# Nanobody variants against a hemerythrin

The target is hemerythrin from Anaerolineae.

Target sequence: MYNPKTLNWSEEMGTGDPEIDAQHSYLINFFNELGESIRKGYAPEDIEKVLKIMRFYAEWHFEKEENCMERHHCPAAKINQNAHAVFIQKLNTYQKEYEQSGGSVELAIKIHENLTEWIVNHILVVDTQLRPCIADEK

Starting nanobody, numbered sequentially along the chain: QVQLVESGGGLVQVGGSLRLSCVVSGSFDEIYQMGWYRQAPGKRREMVADIFSFGAIFYAGSVKGRFTISRDNAKKTSYLQMNNVKPEDTGVYYCRLRTSGSYWGQGTQVTVSS

Here is the predicted structure of the unmutated complex.
């Protein structure tokens, strides 16, 4: 039985921008929703819907975050933009693979684990670089 | 073909209220997101509010507590209730729609006068 780790937003994920932080907290909720859907054995079409909605939200969030880093002239802005493009491409590939598999539980678990690992590391390593950009402007 | 028609813009006094509407028509799949964005003279277009089909609502910090986004699914309409308006709220307000595609309205002018 799949027992996904529940992710929680924490202070070390803070970017110094309360709007971005709220968006990160909500994005984390999508990864938790995906894991819970797999654990509860939701039908393939319901899991596909969670993946699709997660993509639409992530694209919106990434746009806002990239604009924020650009406005503050953050050195990490380009690295962040490139990482976001790779993530969206990977999510598109996973959505297609999941659909083509007919809803493989094993594939759904691998997708959830890989995306969760990526997003947590990205927030902690890249997105927190916004904090010194905002602070230095004083 | 998708069309977005904004209405409800105009002149409003500081501290006053205004309600914007965006009606969606045409051929499209599922609506995932409706939003309101604004552009003041000489500034970039910025997010004001976004509402998602799954219930999430986000506001720009400058309007939180004063503006309310809502939608009517039967009428395929998004609303932006603007209360306690300030001079910095002046600008062109654009409706944004996200389905499998992304669409913008032509904008409606809001002018806050003292």
């Amino acid at each position: 039985m799949y027992n996904p780790k529940t992710l929680n937003w924490s202070e070390e994920m803070g970017t110094g921008d309360p709007e971005i932080d709220a968006q990160h907290s909500y994005l984390i909720n999508f990864f938790n929703e995906l894991g819970e859907s797999i654990r509860k054995g939701y039908a393939p079409e319901d899991i596909e819907k969670v993946l699709k909605i997660m993509r639409f939200y992530a694209e919106w969030h990434f746009e806002k975050e990239e604009n924020c880093m650009e406005r503050h002239h953050c050195p990490a802005a380009k690295i962040n933009q490139n990482a976001h493009a790779v993530f969206i491409q990977k999510l598109n590939t996973y959505q297609k693979e999941y659909e083509q598999s007919g809803g493989s539980v094993e594939l759904a678990i691998k997708i959830h684990e890989n995306l969760t690992e990526w997003i947590v590391n990205h927030i902690l390593v890249v997105d927190t670089q916004l904090r010194p950009c905002i602070a230095d402007e004083k | 073909q998708v069309q977005l028609v904004e209405s409800g813009g105009g002149l409003v006094q500081v501290g006053g209220s205004l309600r914007l509407s965006c009606v969606v028509s045409g051929s499209f799949d599922e609506i995932y997101q409706m939003g309101w964005y604004r552009q003041a003279p000489g500034k970039r277009r910025e997010m004001v509010a976004d509402i998602f089909s799954f219930g999430a609502i986000f506001y720009a910090g400058s309007v939180k507590g004063r503006f309310t986004i809502s939608r009517d699914n039967a009428k395929k309409t998004s609303y932006l209730q603007m209360n306690n308006v300030k001079p910095e709220d002046t600008g062109v307000y654009y409706c944004r729609l996200r389905t499998s595609g992304s669409y913008w309205g032509q904008g409606t002018q809001v002018t806050v006068s003292s």

All structures and binding effects here were computed, not measured in a laboratory.

## CDR1 and the aromatic residues of CDR2

The first variant, Tyr32Phe/Phe58Trp, was predicted to boost binding and became the parent. In the binder's CDR1, residue 32 gave up a hydrogen bond to target Lys52 but still lay against Lys52 and Phe56. In CDR2, the larger Trp58 kept target Gln23, Tyr26, Tyr57 and Trp60 and also reached Ala22. Either swap could explain the gain.

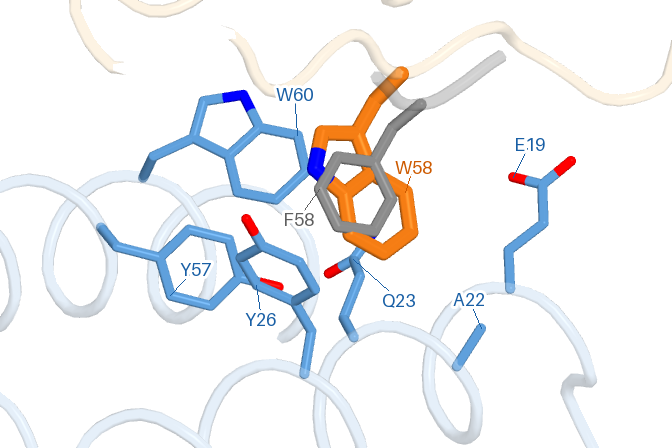
Phe58Trp, with the old side chain in gray, the new one in orange and target residues, including Ala22, Tyr26 and Trp60, in blue. In every panel, a dashed line is a polar contact in that particular model; a bond that most other predictions lack is treated as absent in the text.

Ile31Phe/Gln33Val was also predicted to boost binding and was carried forward. Binder Ile31 had made no steady contact, whereas Phe31 settled against target Lys52, Ile53 and Phe56 as its neighbor Phe32 withdrew. Gln33 had only grazed target Trp60, but Val33 met both it and Phe56. Nonpolar side chains probably suited this aromatic patch, though new salt bridges, from binder Asp50 to Lys64 and Arg98 to Glu63, may have contributed.

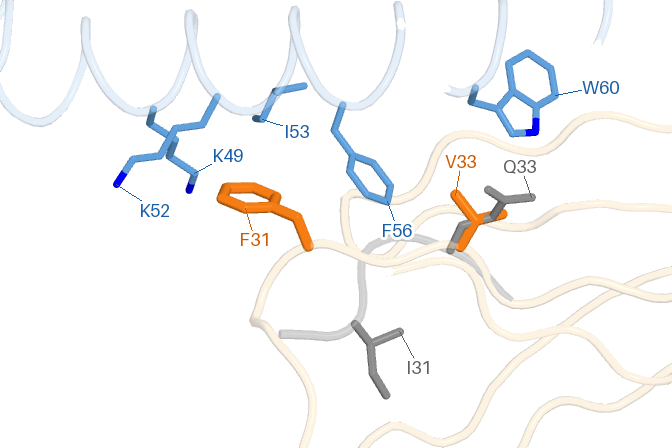
Ile31Phe/Gln33Val near target Lys52, Ile53, Phe56 and Trp60, with the old binder laid onto the new pose.

## Around target Phe30 and Ile53

Phe54Tyr/Arg96Lys was predicted to diminish binding sharply. Binder Phe54 had rested on target Phe30 and Ile53, but tyrosine kept only Ile53. In CDR3, Lys96 preserved arginine's salt bridge to target Glu63. The lost contact suggests that a hydroxyl fitted poorly in this nonpolar spot.

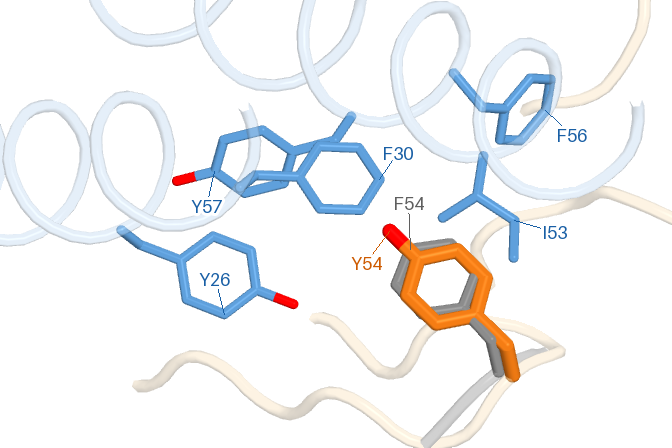
Phe54Tyr beside target Phe30 and Ile53.

Phe54Ala/Thr99Ser brought another large predicted drop in binding. Alanine, probably too short, held neither target Phe30 nor Ile53. Binder residue 99 only brushed target Phe56 before and after, making the missing ring the likelier cause.

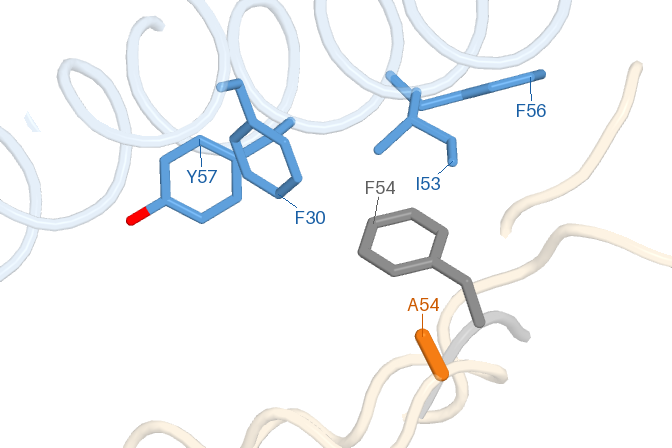
Phe54Ala with target Phe30, Ile53, Phe56 and Tyr57.

## Around target Tyr26, Phe56 and Trp60

With Phe32Tyr/Trp58Tyr, predicted binding fell steeply. Binder residue 32 remained at the fringe of target Phe56. Tyr58 gained a hydrogen bond to target Tyr57 but lost Ala22 and Tyr26, apparently a poor trade.

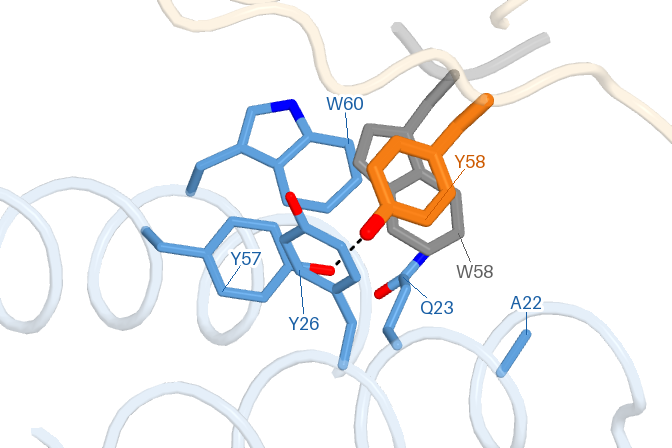
Trp58Tyr among target Ala22, Gln23, Tyr26, Tyr57 and Trp60.

Trp58Tyr/Arg96His was likewise predicted to diminish binding greatly. Tyr58 again hydrogen-bonded to target Tyr57, this time losing Gln23 as well as Ala22 and Tyr26. The shorter, mostly neutral His96 lost the salt bridge to target Glu63, so both swaps may have hurt.

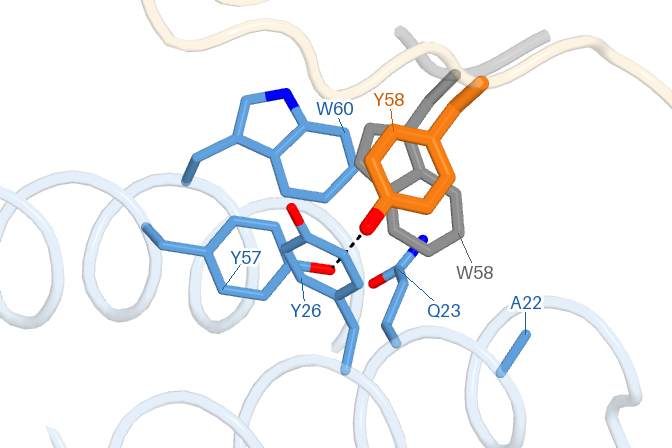
Trp58Tyr with target Gln23, Tyr26, Tyr57 and Trp60.

Phe32Leu/Tyr59Met was predicted to diminish binding severely, and the variant could not be placed reliably on the target. Binder Phe32 and Tyr59 had only skimmed target Phe56 and Glu19, respectively, so the contacts do not explain this.

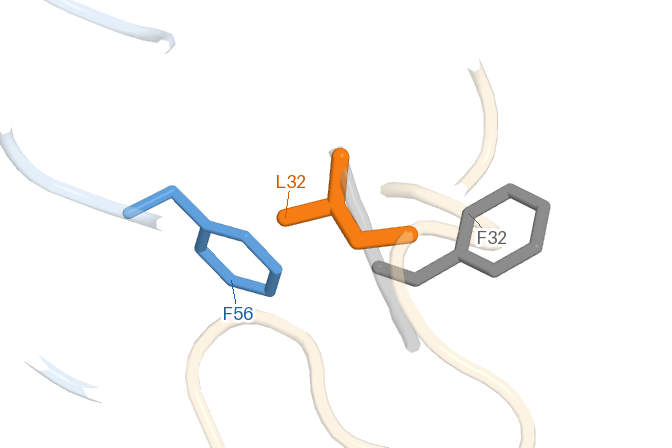
Phe32Leu near target Phe56, with the variant laid onto the parent's pose.

For Asp50Ser/Phe52Tyr, predicted binding dropped heavily and the pose was uncertain. Binder Asp50 had hydrogen-bonded to target Trp60 and paired with Lys64, while binder Phe52 sat among target Phe56, Tyr57 and Trp60. Serine removed the charge and tyrosine added a hydroxyl within an aromatic cluster, either of which could have been disruptive.

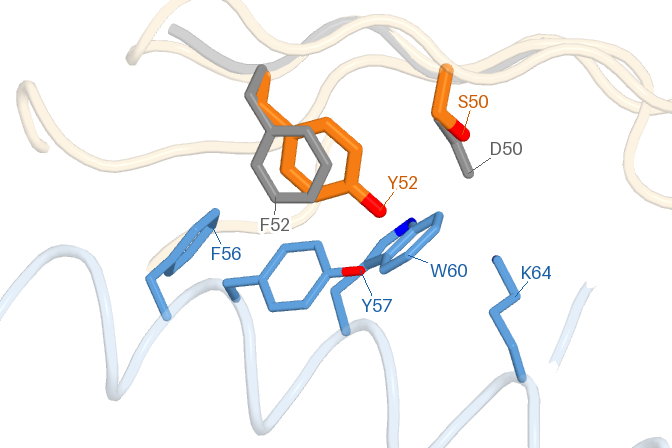
Asp50Ser/Phe52Tyr near target Phe56, Tyr57, Trp60 and Lys64, with the variant laid onto the parent's pose.

Phe32Asp/Trp58Phe was predicted to boost binding and became the new parent. Asp32, like the phenylalanine before it, hardly met target Phe56. Phe58 gave up target Ala22 but kept Gln23, Tyr26, Tyr57 and Trp60, so tryptophan's extra reach seemed dispensable. An acid may suit the binder's edge better than a little-used ring, but the contacts do not account for the gain.

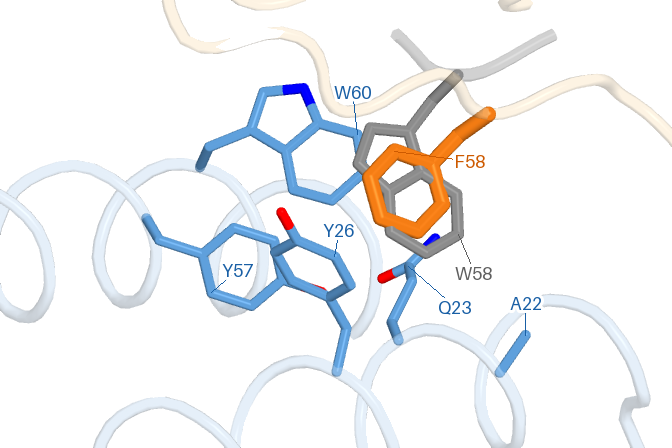
Trp58Phe among target Ala22, Gln23, Tyr26, Tyr57 and Trp60.

## CDR2 and the target's aromatic face

Phe52Trp/Phe54Pro was predicted to diminish binding greatly, leaving no trustworthy pose. The two binder phenylalanines had together covered target Phe30, Ile53, Phe56, Tyr57 and Trp60. Tryptophan may have crowded that surface, while proline removed an aromatic ring and could have distorted the loop.

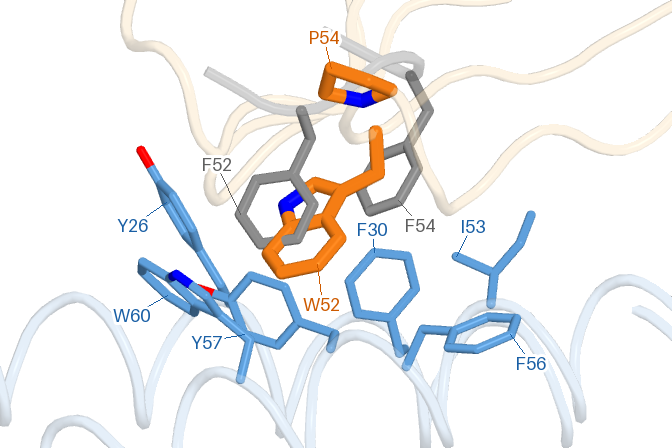
Phe52Trp/Phe54Pro with target Phe30, Ile53, Phe56, Tyr57 and Trp60.

Phe58His/Thr99Ile left predicted binding about the same, and the parent stayed. His58 kept all of phenylalanine's target partners and added a hydrogen bond to Tyr57, while binder residue 99 remained marginal. Unlike Tyr58, histidine made that bond without losing Tyr26, suggesting that fit mattered more than polarity here.

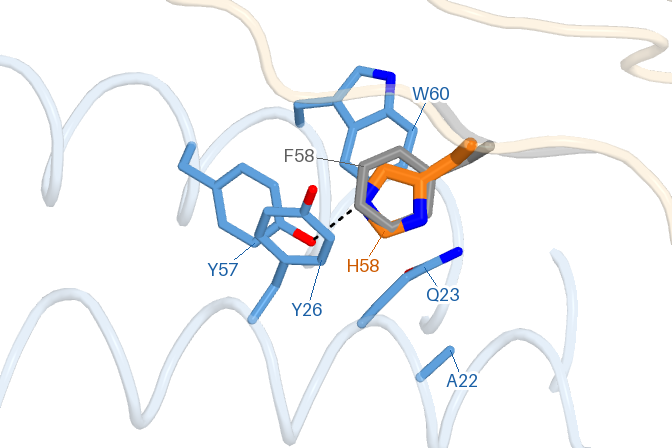
Phe58His beside target Gln23, Tyr26, Tyr57 and Trp60.

Phe54Tyr/Phe58Trp was predicted to diminish binding. Trp58 regained target Ala22, but Tyr54 once more lost Phe30. Binder Ala56 also slipped off target Tyr26, and Arg98 off Trp60. The recurring loss at Phe30 cast suspicion on Tyr54, although it was never tried alone.

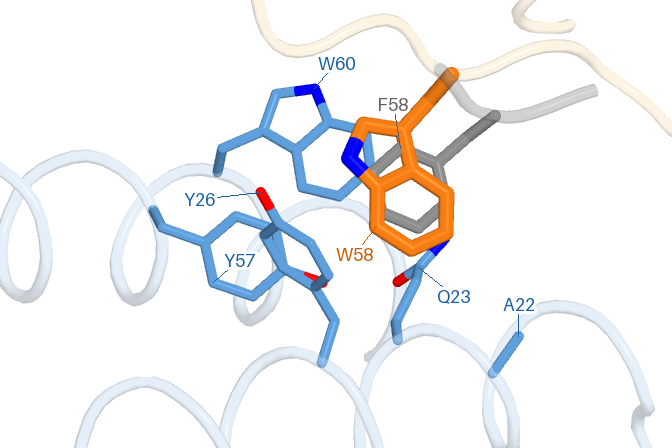
Phe58Trp with target Ala22, Gln23, Tyr26, Tyr57 and Trp60.

Predicted binding fell sharply with Asp50Phe/Phe58Tyr, and no dependable pose emerged. Phenylalanine could supply neither binder Asp50's hydrogen bond to target Trp60 nor its salt bridge to Lys64. Tyr58, present in earlier setbacks, may have added to the damage.

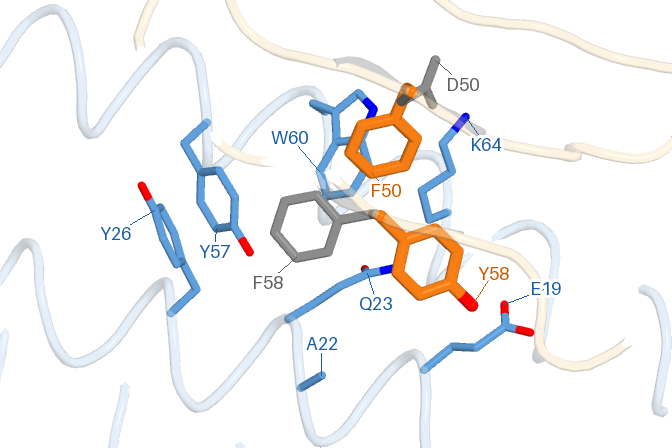
Asp50Phe/Phe58Tyr near target Tyr26, Tyr57, Trp60 and Lys64, with the variant laid onto the parent's pose.

Phe52Asn/Phe58Leu was predicted to diminish binding severely, with its placement unresolved. Both original binder rings had leaned on target Tyr57 and Trp60. Small, polar asparagine and branched leucine probably could not replace those broad, flat surfaces.

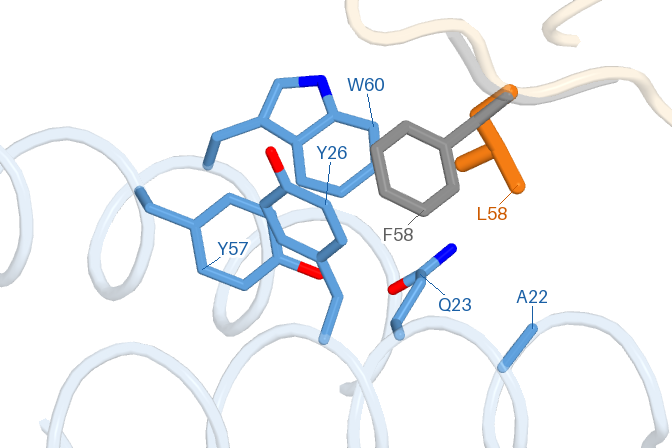
Phe58Leu near target Tyr26, Tyr57 and Trp60, with the variant laid onto the parent's pose.

Val33Ala/Phe54Asn also gave a large predicted loss of binding and an unreliable pose. Binder Val33 had touched target Phe56 and Trp60, and Phe54 had covered Phe30 and Ile53. Shrinking both likely removed too much nonpolar surface.

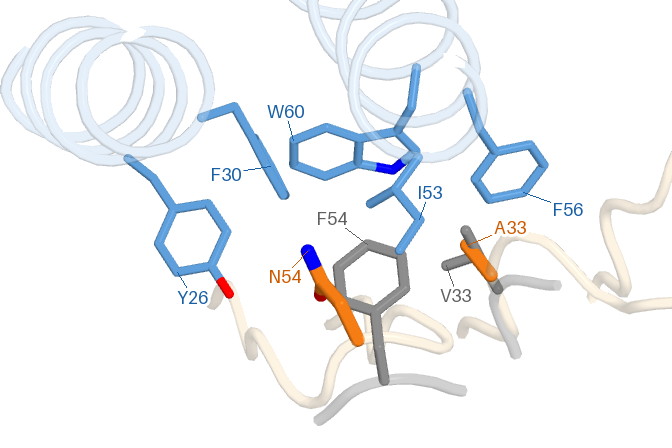
Val33Ala/Phe54Asn near target Phe30, Ile53, Phe56 and Trp60, with the variant laid onto the parent's pose.

## The rim at target Tyr26, and CDR3

Ala56Leu/Ser102Thr was predicted to leave binding essentially unchanged and was not kept. Where binder Ala56 had met only target Tyr26, leucine also reached Phe30 and Tyr57. Binder Phe54, however, traded target Phe30 for Phe56, so coverage may simply have been redistributed. Binder residue 102 made no steady contact in either form.

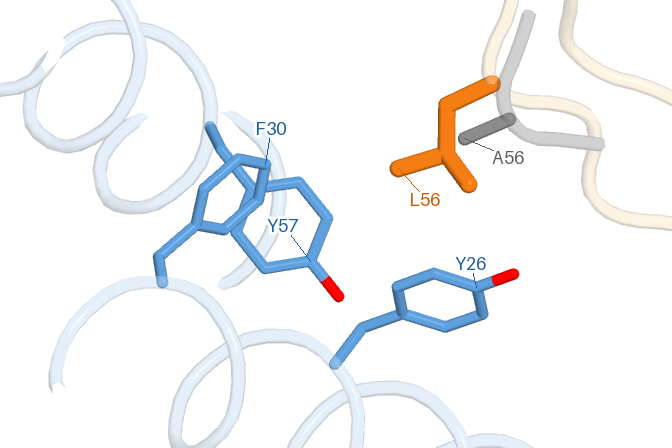
Ala56Leu beside target Tyr26, Phe30 and Tyr57.

Ala56Gly/Arg98Phe made little predicted difference to binding, so the parent remained. Glycine loosened the contact with target Tyr26. Phe98 lost arginine's salt bridge to target Glu63 but kept Trp60 and added Phe56 and Glu59, perhaps making up in packing what it gave up in charge.

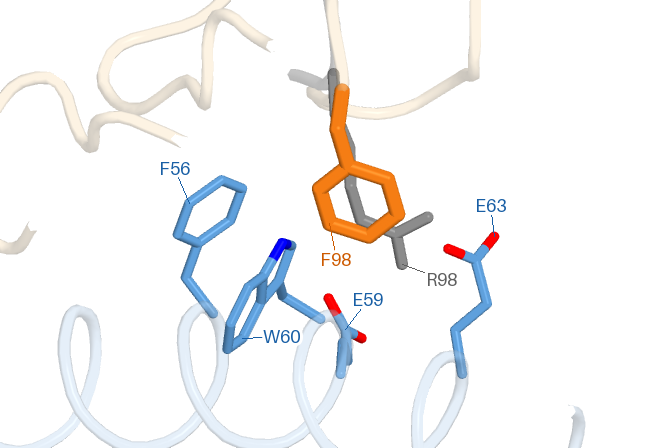
Arg98Phe with target Phe56, Glu59, Trp60 and Glu63.

Phe58Tyr/Arg98Ala was predicted to diminish binding greatly, and its pose could not be trusted. Alanine offered neither binder Arg98's bulk against target Trp60 nor its charge for Glu63. Tyr58 may again have fitted poorly around target Tyr26, so neither swap can be blamed alone.

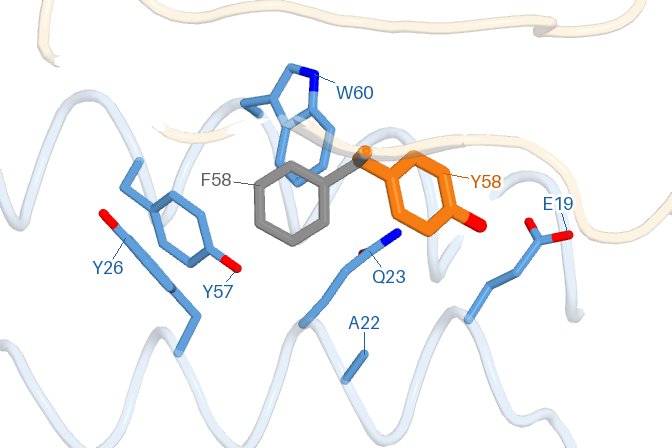
Phe58Tyr near target Tyr26, Tyr57 and Trp60, with the variant laid onto the parent's pose.

## What this target wants

The best design was the parent produced by Phe32Asp/Trp58Phe. It differed from the start by Ile31Phe/Tyr32Asp/Gln33Val, had a confidently modelled interface and was predicted to bind far better.

Final sequence: QVQLVESGGGLVQVGGSLRLSCVVSGSFDEFDVMGWYRQAPGKRREMVADIFSFGAIFYAGSVKGRFTISRDNAKKTSYLQMNNVKPEDTGVYYCRLRTSGSYWGQGTQVTVSS

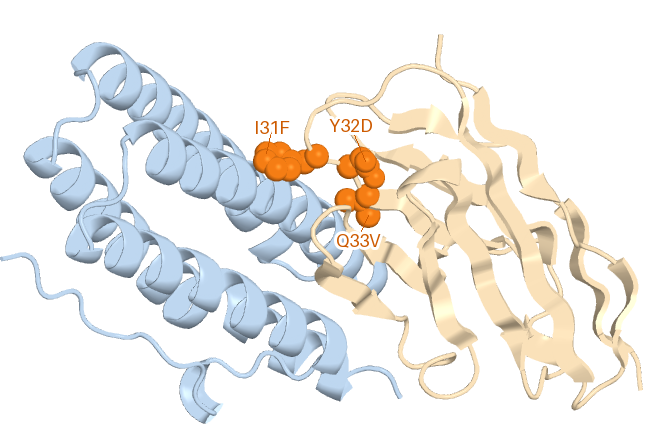
The final complex, with the target in pale blue, the binder in pale orange and side chains that differ from the start as orange spheres.

The predictions favor covering the target's helical, aromatic face with nonpolar side chains. Binder Phe31 covered target Ile53, Phe56 and the flanking Lys49 and Lys52, while Val33 met Phe56 and Trp60. Binder Phe52 joined target Phe56, Tyr57 and Trp60, and Phe54 covered Phe30 and Ile53. Binder position 58 suited a ring that retained target Tyr26: phenylalanine in the best design, with histidine and tryptophan also workable.

Beside this patch, the predictions favor complementary polar groups: binder Asp50 for target Trp60 and Lys64, and Arg96 for Glu63. Framework Tyr37 and the Gly61 backbone added hydrogen bonds to target Lys64 and Glu19, respectively. Binder position 98 seemed to need a large side chain, either arginine or phenylalanine, while position 56 accepted glycine through leucine.

The predictions argue against tyrosine at binder position 58 and against replacing Asp50, Phe52, Phe54 or Arg96 with any of the residues tried. Every swap came paired with another, so these preferences remain inferences.